Interviewer: The target is a GNAT family acetyltransferase from Streptomyces: MVTEYGPARCPELGAIGMVLVAERHARRGIGRRLMRHVVTEMGPTPLTLHATPYGLPLYEELGFKVTGRAEMVRGHFTVGGPDPAVSTRPATAEDLTAILRLDEEVFGTDRTHILTRLPAFADQLRVAEENDRIIGYAAAWPNMDNHVVGPLIARDTQTAKALIASLAAHTDRPLRTDIDVRHEELLAWVKERGLKSVAFNAVMTYGISELPGDWTRRYAPLTVAAG

The starting binder is a 125-residue nanobody: EVQLVESGGGLVEAGGSLRLSCVASGLTLIYFDMAWFRQVPGQEREFVSHINWDGSSTYYADSVKGRFTISRDNAKNAMYLQMNELKPDDTAVYYCAAFLGSGPRAANPDDAAFWGQGTQVTVSS

Predicted complex (target, then binder):
Amino acid sequence: MVTEYGPARCPELGAIGMVLVAERHARRGIGRRLMRHVVTEMGPTPLTLHATPYGLPLYEELGFKVTGRAEMVRGHFTVGGPDPAVSTRPATAEDLTAILRLDEEVFGTDRTHILTRLPAFADQLRVAEENDRIIGYAAAWPNMDNHVVGPLIARDTQTAKALIASLAAHTDRPLRTDIDVRHEELLAWVKERGLKSVAFNAVMTYGISELPGDWTRRYAPLTVAAG
Amino acid sequence: EVQLVESGGGLVEAGGSLRLSCVASGLTLIYFDMAWFRQVPGQEREFVSHINWDGSSTYYADSVKGRFTISRDNAKNAMYLQMNELKPDDTAVYYCAAFLGSGPRAANPDDAAFWGQGTQVTVSS
């Protein structure tokens, strides 16, 4: 599955997900053929994917480069310590334009076609505010027995913590999220609150030297399959 | 093709020093935590030292702490191990490894994404 971002006639980025080959049996031949097909079909469009350590050498062989890392964490979140001094609330319909604007600024390409569907499949969509300006947003949506936190876009780590704590307060499901490993403070904090490390994945790109946008405000993807 | 290539090994007398290098090609080291491991034939690989992606955090096995120093130069796509006060017990093949994980998880050899081919260090008494 490839999710395309940017103008419909000239996509700026494609995110590849759901490579459905069992990795523990000599199955790279099927995965290689599928990936060559996707790369050919996408032509000049830059691509991104999340790779397990096992799959990573195949994607490097095909011309993908590692340009980031994500740590998947999962568990029942527990509230502890003082609350951050950041106000959060449920998003309203009036917030959508500001959310889309913030997201494009931080992510570096237009994700409108997928983000406008968040209210339909997310159980929660929350914003962080300061002086009537949206400074962050996050969604939680059901996947298996978890609530996945994604996207998580925040001005700073305290805003990201406030959004996660706010989402956690409104679900009794385990949370799962994939956090850029460079956000060491956020990772330590969620682990202190009961999330545990599950996996590490490479963020890889093809046809572009790095993901667009501002990684310092990008804390978690919508999904590992969508970026 | 991804390669991690170690160099700088050799024969040295006890109390001496060596500097190991690990140079990467096909892979940009700034995106990885890096570690050194060593192995004596017939034994499991032993963790030696770890350095995080930007070099701000280092960790050492107790057996080498104070004697070995890990460093990296991301502009040169390289990692180094300065080994001082070498002992016969330091005799081993030394491997560099690249990790997607960070912190204590990068000390587990099963979590390495890439390995070098190794360089021999022999410390004579």
């Amino acid at each position: 599955m490839v999710t395309e971002y940017g103008p419909a006639r000239c996509p700026e980025l494609g995110a590849i997900g759901m490579v459905l080959v069992a990795e523990r049996h000599a199955r790279r031949g099927i995965g290689r053929r599928l990936m060559r097909h996707v790369v050919t079909e996408m032509g000049p469009t830059p691509l991104t994917l999340h790779a397990t350590p096992y799959g990573l050498p195949l994607y490097e062989e095909l011309g993908f480069k590692v340009t980031g890392r994500a740590e998947m964490v999962r568990g029942h979140f527990t509230v502890g310590g003082p609350d951050p001094a950041v106000s959060t609330r449920p998003a309203t319909a009036e917030d959508l334009t500001a959310i889309l604007r913030l997201d494009e600024e931080v992510f570096g390409t237009d994700r409108t076609h997928i983000l406008t569907r968040l209210p339909a499949f997310a159980d929660q969509l929350r914003v962080a505010e300061e002086n009537d300006r949206i400074i962050g947003y996050a969604a939680a949506w059901p996947n298996m027995d978890n609530h996945v936190v994604g996207p998580l876009i925040a001005r700073d780590t305290q805003t990201a913590k406030a959004l996660i704590a706010s989402l956690a307060a409104h679900t009794d499901r385990p949370l799962r999220t994939d956090i850029d490993v460079r956000h060491e403070e956020l990772l330590a904090w969620v682990k202190e609150r009961g999330l545990k490390s599950v996996a590490f994945n490479a963020v890889m790109t093809y046809g572009i030297s790095e993901l667009p946008g501002d990684w310092t405000r990008r804390y978690a993807p919508l999904t590992v399959a969508a970026g | 093709e991804v390669q991690l290539v170690e160099s700088g090994g050799g024969l040295v007398e006890a109390g001496g020093s060596l500097r190991l290098s690990c140079v990467a090609s096909g892979l940009t080291l700034i995106y990885f935590d890096m570690a050194w491991f060593r192995q004596v034939p017939g034994q499991e690989r032993e963790f030696v030292s770890h350095i995080n992606w930007d070099g701000s955090s280092t960790y050492y096995a107790d057996s080498v702490k104070g004697r070995f120093t890990i460093s990296r130069d991301n502009a040169k796509n390289a990692m180094y191990l300065q080994m001082n006060e070498l002992k016969p017990d330091d005799t081993a093949v030394y491997y560099c490894a690249a990790f997607l994980g960070s912190g204590p998880r990068a000390a587990n050899p099963d979590d390495a994404a890439f390995w070098g081919q190794g360089t021999q260090v022999t410390v004579s008494s």

Which site is involved?

Designer: It spans the target's helix residues Pro53, Leu56, Pro57, Glu60 and Glu184, strand residues Ala51, Lys65 through Arg69 and Phe200 through Ala202, and loop residues Val181 and Arg182. Numbering runs sequentially along each chain, without an antibody scheme. All structures and binding effects here are computed predictions, not laboratory measurements. The starting binder has no reliable pose.

Interviewer: The first trial changes the binder's Tyr31 to Val and Phe32 to Val, in CDR1. Harmful or helpful?

Designer: Harmful, by prediction. Two aromatic rings give way to small branched side chains, but neither design is placed reliably enough for contacts to explain the result.

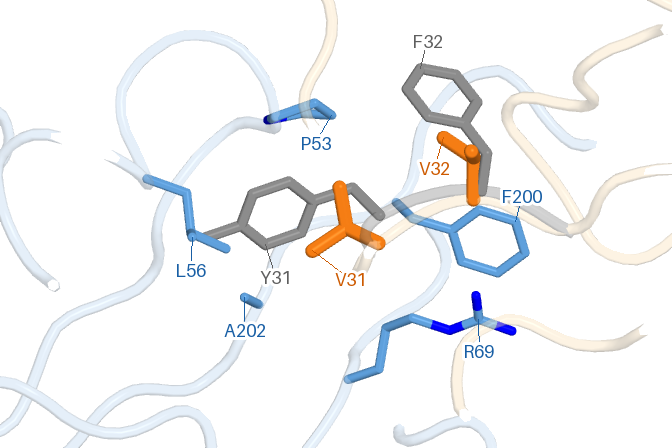
Tyr31 to Val and Phe32 to Val, with the old binder overlaid on the new pose, old side chains gray, new ones orange, and target Pro53, Leu56 and Arg69 blue. These views use one predicted model apiece and draw its polar contacts as dashes; some don't hold up in repeat predictions, and the text doesn't count them.

Interviewer: Is Asp33 to Pro in CDR1, with Phe114 to Leu in CDR3, deleterious?

Designer: Yes, predicted binding falls, so the start remains the current lead. Without a dependable pose, the cause is unclear.

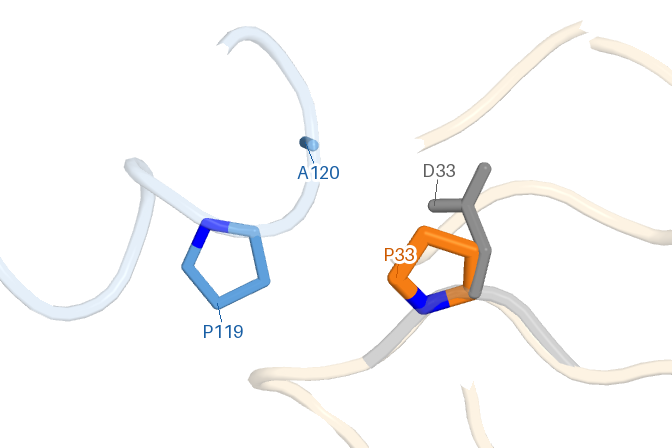
Asp33 to Pro, with the old binder overlaid on the new pose, near target Pro119 and Ala120.

Interviewer: With Ala113 to Ile in CDR3, would the complex be more or less stable?

Designer: More stable, as modelled. A credible pose emerges, with Ile113 resting against the target's Pro53 and Leu56. The larger hydrophobic side chain probably covers this nonpolar helix surface as alanine cannot. This becomes the current lead.

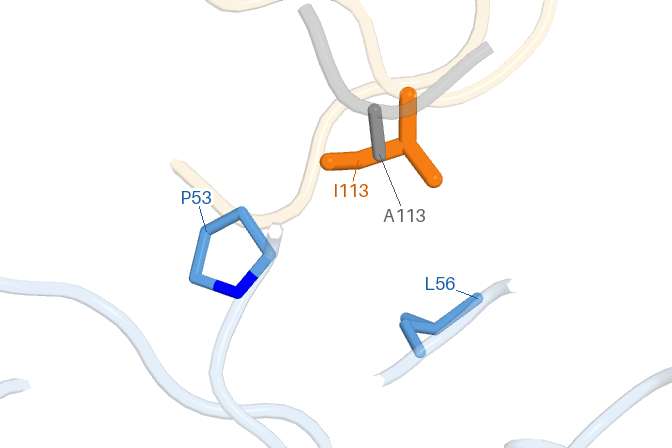
Ala113 to Ile beside target Pro53 and Leu56.

Interviewer: If a Phe32 to Ile variant were built, would it beat the current lead?

Designer: Probably not; it is predicted to fall short. Phe32 lies against target Val66, and with isoleucine the pose becomes uncertain. Being hydrophobic seems insufficient here; the ring's shape or reach may matter.

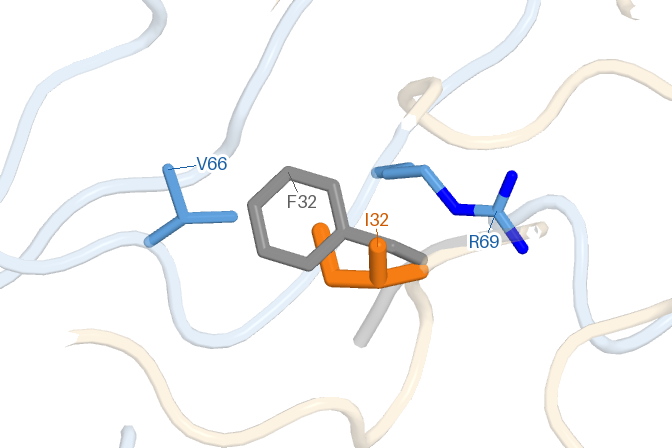
Phe32 to Ile, overlaid on the earlier pose, near target Val66 and Arg69.

Interviewer: Is binding worse or better with Tyr31 to His?

Designer: Far worse, by prediction. Tyr31 lies along the target's Val66, Thr67 and Gly68 and has a backbone hydrogen bond to Arg69. The variant has no clear placement, perhaps because histidine's smaller, more polar ring covers that strand poorly.

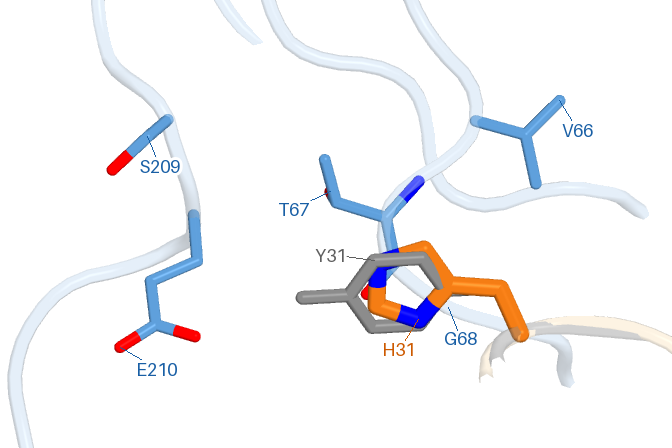
Tyr31 to His, overlaid on the earlier pose, near target Val66, Thr67 and Gly68.

Interviewer: Is Phe32 to Arg, with Arg105 to Pro in CDR3, an improvement?

Designer: No, a large predicted regression, with no trustworthy pose. A charge replaces the ring touching target Val66, while proline could distort CDR3, although Arg105 has no consistent target contact. Either mutation could be responsible.

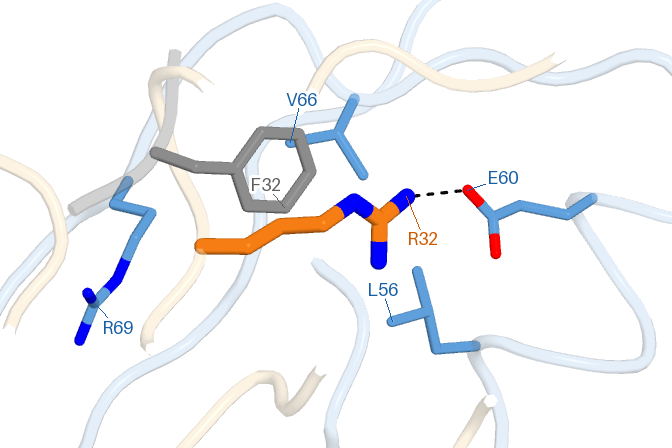
Phe32 to Arg with target Leu56, Glu60, Val66 and Arg69.

Interviewer: Does Arg105 to Thr alone harm or help?

Designer: It apparently harms predicted binding, and the pose becomes doubtful. Since Arg105 has no steady partner on the target, contacts don't explain this.

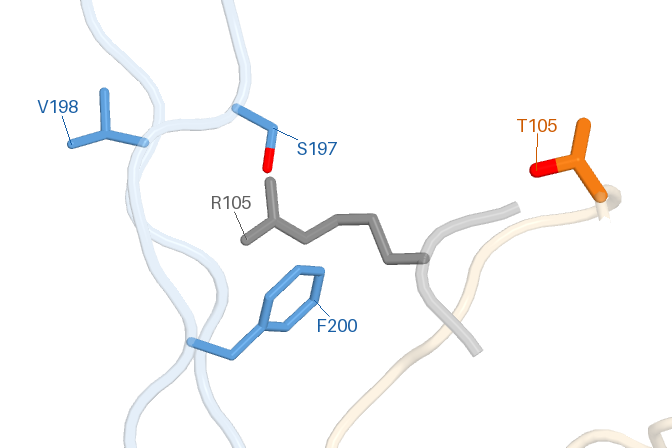
Arg105 to Thr, overlaid on the earlier pose, near target Ser197, Val198 and Phe200.

Interviewer: Is Tyr31 to Trp, with Ser56 to Arg in CDR2, deleterious?

Designer: No, it is predicted to be advantageous, and both mutations join the current lead. Trp31 keeps tyrosine's contacts, and its packing extends to the target's Arg69, Val181 and Arg182. Arg56 forms a salt bridge with target Glu184, where serine had no regular partner.

Elsewhere, binder Phe32 gains contact with target Leu56, and binder Trp53 with target Arg69 and Val181, while binder Leu100 loses its backbone hydrogen bond to Arg69. Broader packing and charge pairing could both help; this trial cannot separate them.

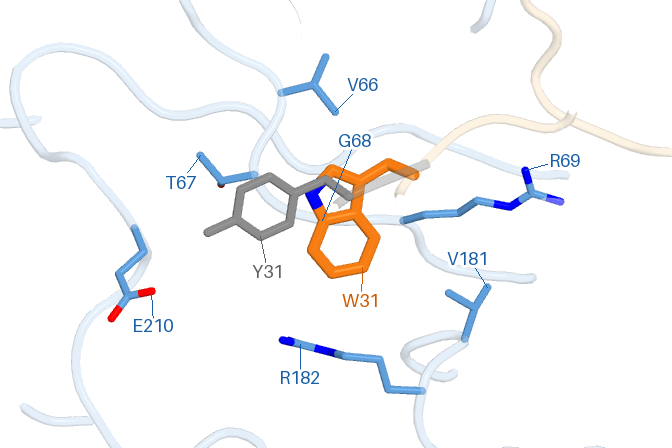
Tyr31 to Trp with target Val66 through Arg69, Val181 and Arg182.

Interviewer: Would Leu27 to Arg and Phe32 to Asn, both in CDR1, make the complex more or less stable?

Designer: Much less stable, as computed, with no settled pose. Leu27 grazes target Val66, and Phe32 meets both Val66 and Leu56. Polar replacements probably suit that greasy patch badly, though their individual effects are unknown.

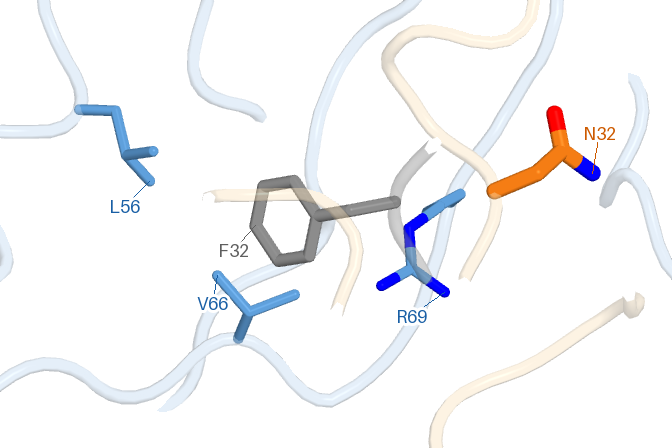
Phe32 to Asn with target Leu56, Val66 and Arg69.

Interviewer: Would a variant with Trp31 to Asn and Ile113 to Trp beat the current lead?

Designer: Probably not; it is expected to fall far short and cannot be placed reliably. Asparagine may give up Trp31's broad coverage of the target's strand and loop, while tryptophan may crowd target Pro53, Leu56 and Pro57, where Ile113 fits.

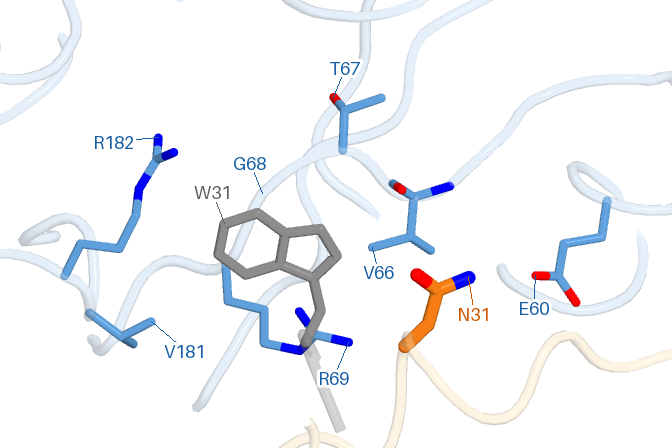
Trp31 to Asn with target Val66 through Arg69, Val181 and Arg182.

Interviewer: Is binding worse or better with Arg56 to His?

Designer: Neither; predicted binding is about unchanged, and the current lead keeps arginine. Histidine loses the salt bridge to target Glu184 and finds no lasting contact. That suggests the bridge is dispensable and Trp31 supplies most of the earlier gain.

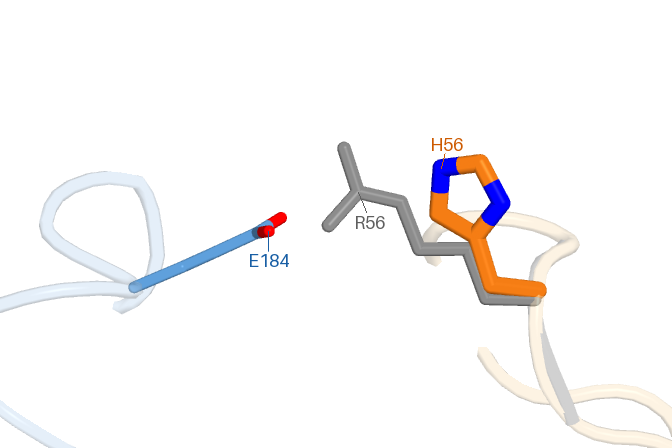
Arg56 to His near target Glu184.

Interviewer: Does Gly101 to Leu with Ile113 to Met, both in CDR3, improve binding?

Designer: No, it is a large predicted setback, leaving the pose uncertain. Gly101 only brushes target Arg69 and Phe200, but there may be no room for leucine. Flexible methionine might also fit the target helix less snugly than isoleucine.

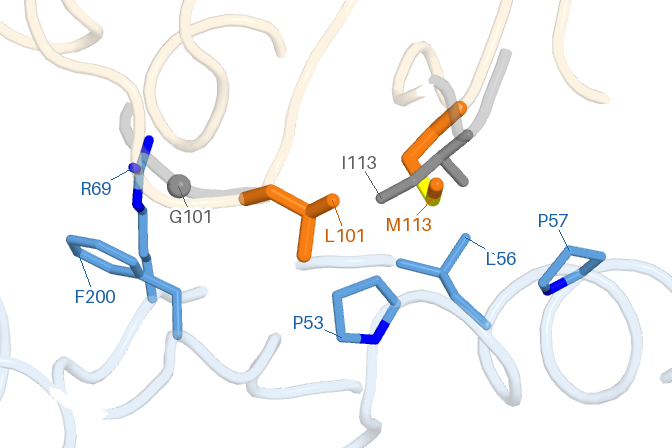
Ile113 to Met and Gly101 to Leu with target Pro53, Leu56, Pro57, Arg69 and Phe200.

Interviewer: Is Leu27 to Asp harmful or helpful?

Designer: Very harmful, by prediction, with no convincing pose. Leucine's glancing contact with target Val66 hardly explains so large a drop. It may support CDR1's shape, or a charge may be unwelcome there.

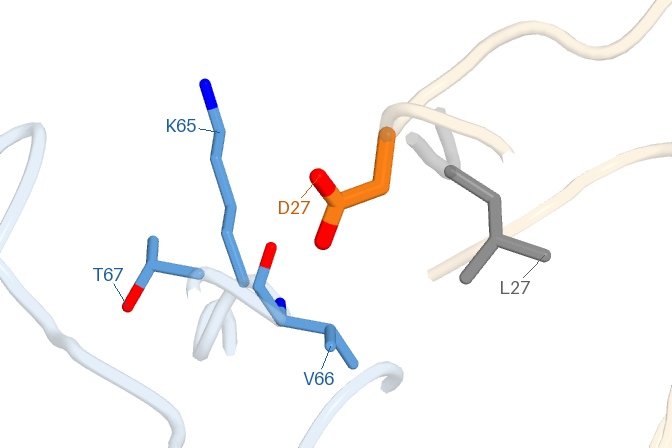
Leu27 to Asp, overlaid on the earlier pose, near target Lys65, Val66 and Thr67.

Interviewer: Is Trp31 to Phe deleterious?

Designer: Yes, severely so in the prediction, and the placement becomes unreliable. Phenylalanine is aromatic too, but probably cannot stretch from the target's Val66 strand to Val181 and Arg182 as tryptophan's double ring does.

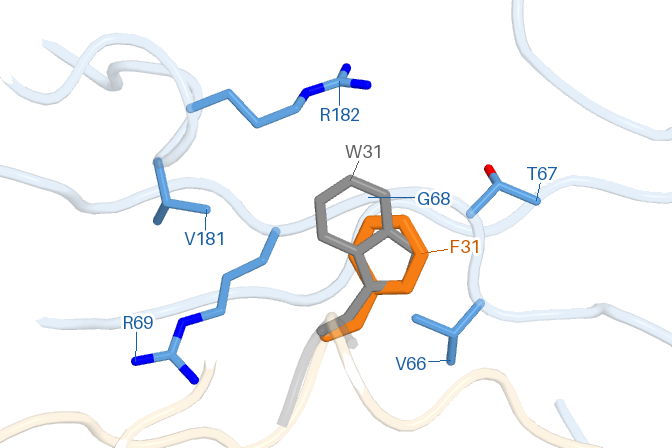
Trp31 to Phe, overlaid on the earlier pose, near target Val66 through Arg69, Val181 and Arg182.

Interviewer: If Phe32 to Ser went in, would the complex be more or less stable?

Designer: Far less stable, as modelled, and without a clear pose. Small, polar serine presumably cannot replace the ring's packing against target Leu56 and Val66.

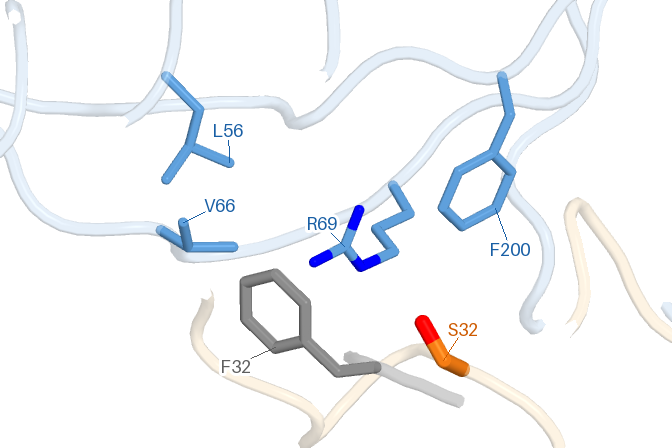
Phe32 to Ser with target Leu56, Val66, Arg69 and Phe200.

Interviewer: Would Ile113 to Asp outdo the current lead?

Designer: Probably not; predicted binding falls far short, and no dependable pose remains. Burying a carboxylate against the target's nonpolar Pro53, Leu56 and Pro57 would likely strip away its water without compensation.

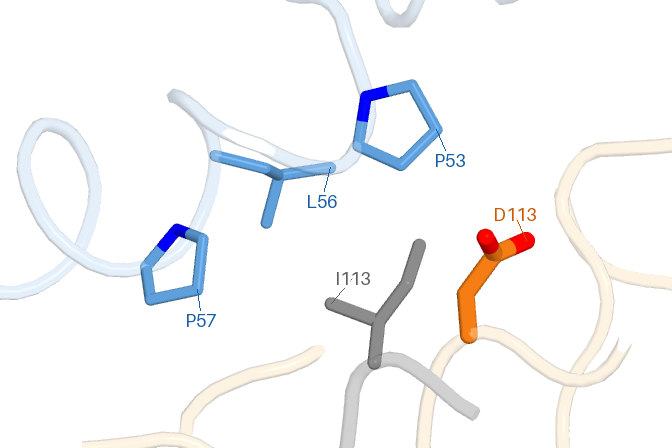
Ile113 to Asp with target Pro53, Leu56 and Pro57.

Interviewer: Is binding worse or better with Asp54 to Asn in CDR2?

Designer: Better, by prediction, so it is kept. Asp54 puts a negative charge close to target Glu184. Asparagine, similar in size but neutral, hydrogen bonds to that glutamate, plausibly turning repulsion into attraction.

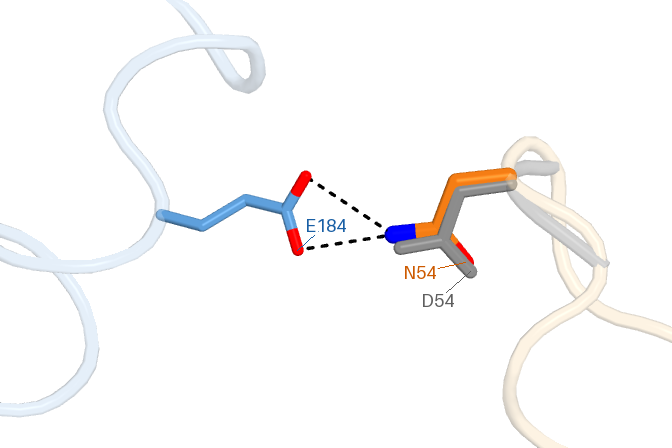
Asp54 to Asn beside target Glu184.

Interviewer: Which design is best overall?

Designer: The one carrying Tyr31 to Trp, Asp54 to Asn, Ser56 to Arg and Ala113 to Ile: EVQLVESGGGLVEAGGSLRLSCVASGLTLIWFDMAWFRQVPGQEREFVSHINWNGRSTYYADSVKGRFTISRDNAKNAMYLQMNELKPDDTAVYYCAAFLGSGPRAANPDDAIFWGQGTQVTVSS

Its predicted binding is far better than the start's, with moderate confidence in the interface.

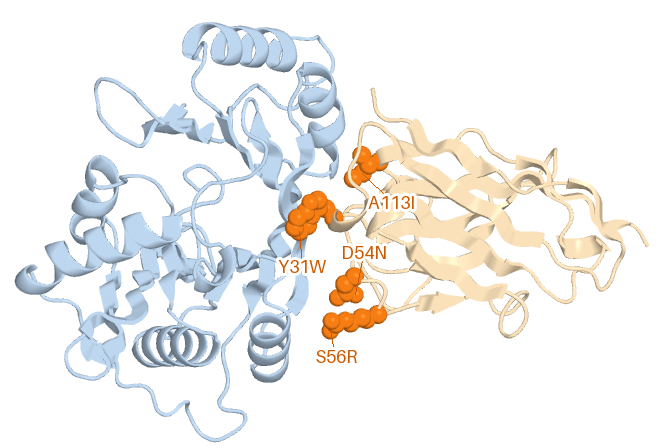
The whole final complex, with the target pale blue, the binder pale orange and side chains differing from the start as orange spheres.

Interviewer: What does this target want from a binder?

Designer: The predictions favor well-fitted hydrophobic side chains at three binder positions: Trp31 spanning the target's Val66 strand and Val181 loop, Phe32 against target Leu56 and Val66, and Ile113 on target Pro53, Leu56 and Pro57. Near target Glu184, they favor a neutral hydrogen bond donor, Asn54, while the binder's Arg56 salt bridge appears optional.

Around these, binder Asp33 forms a salt bridge with target Arg69, which binder Trp53 and Leu100 also touch. Binder Phe114 meets target Leu56, and framework Val2 meets target Glu60. No trial isolates these supporting residues.

The predictions argue against smaller rings at binder position 31, replacing Phe32, and negative charge at 27, 54 or 113. They also favor keeping the binder's Leu27 and Arg105, even though these make little or no steady contact with the target.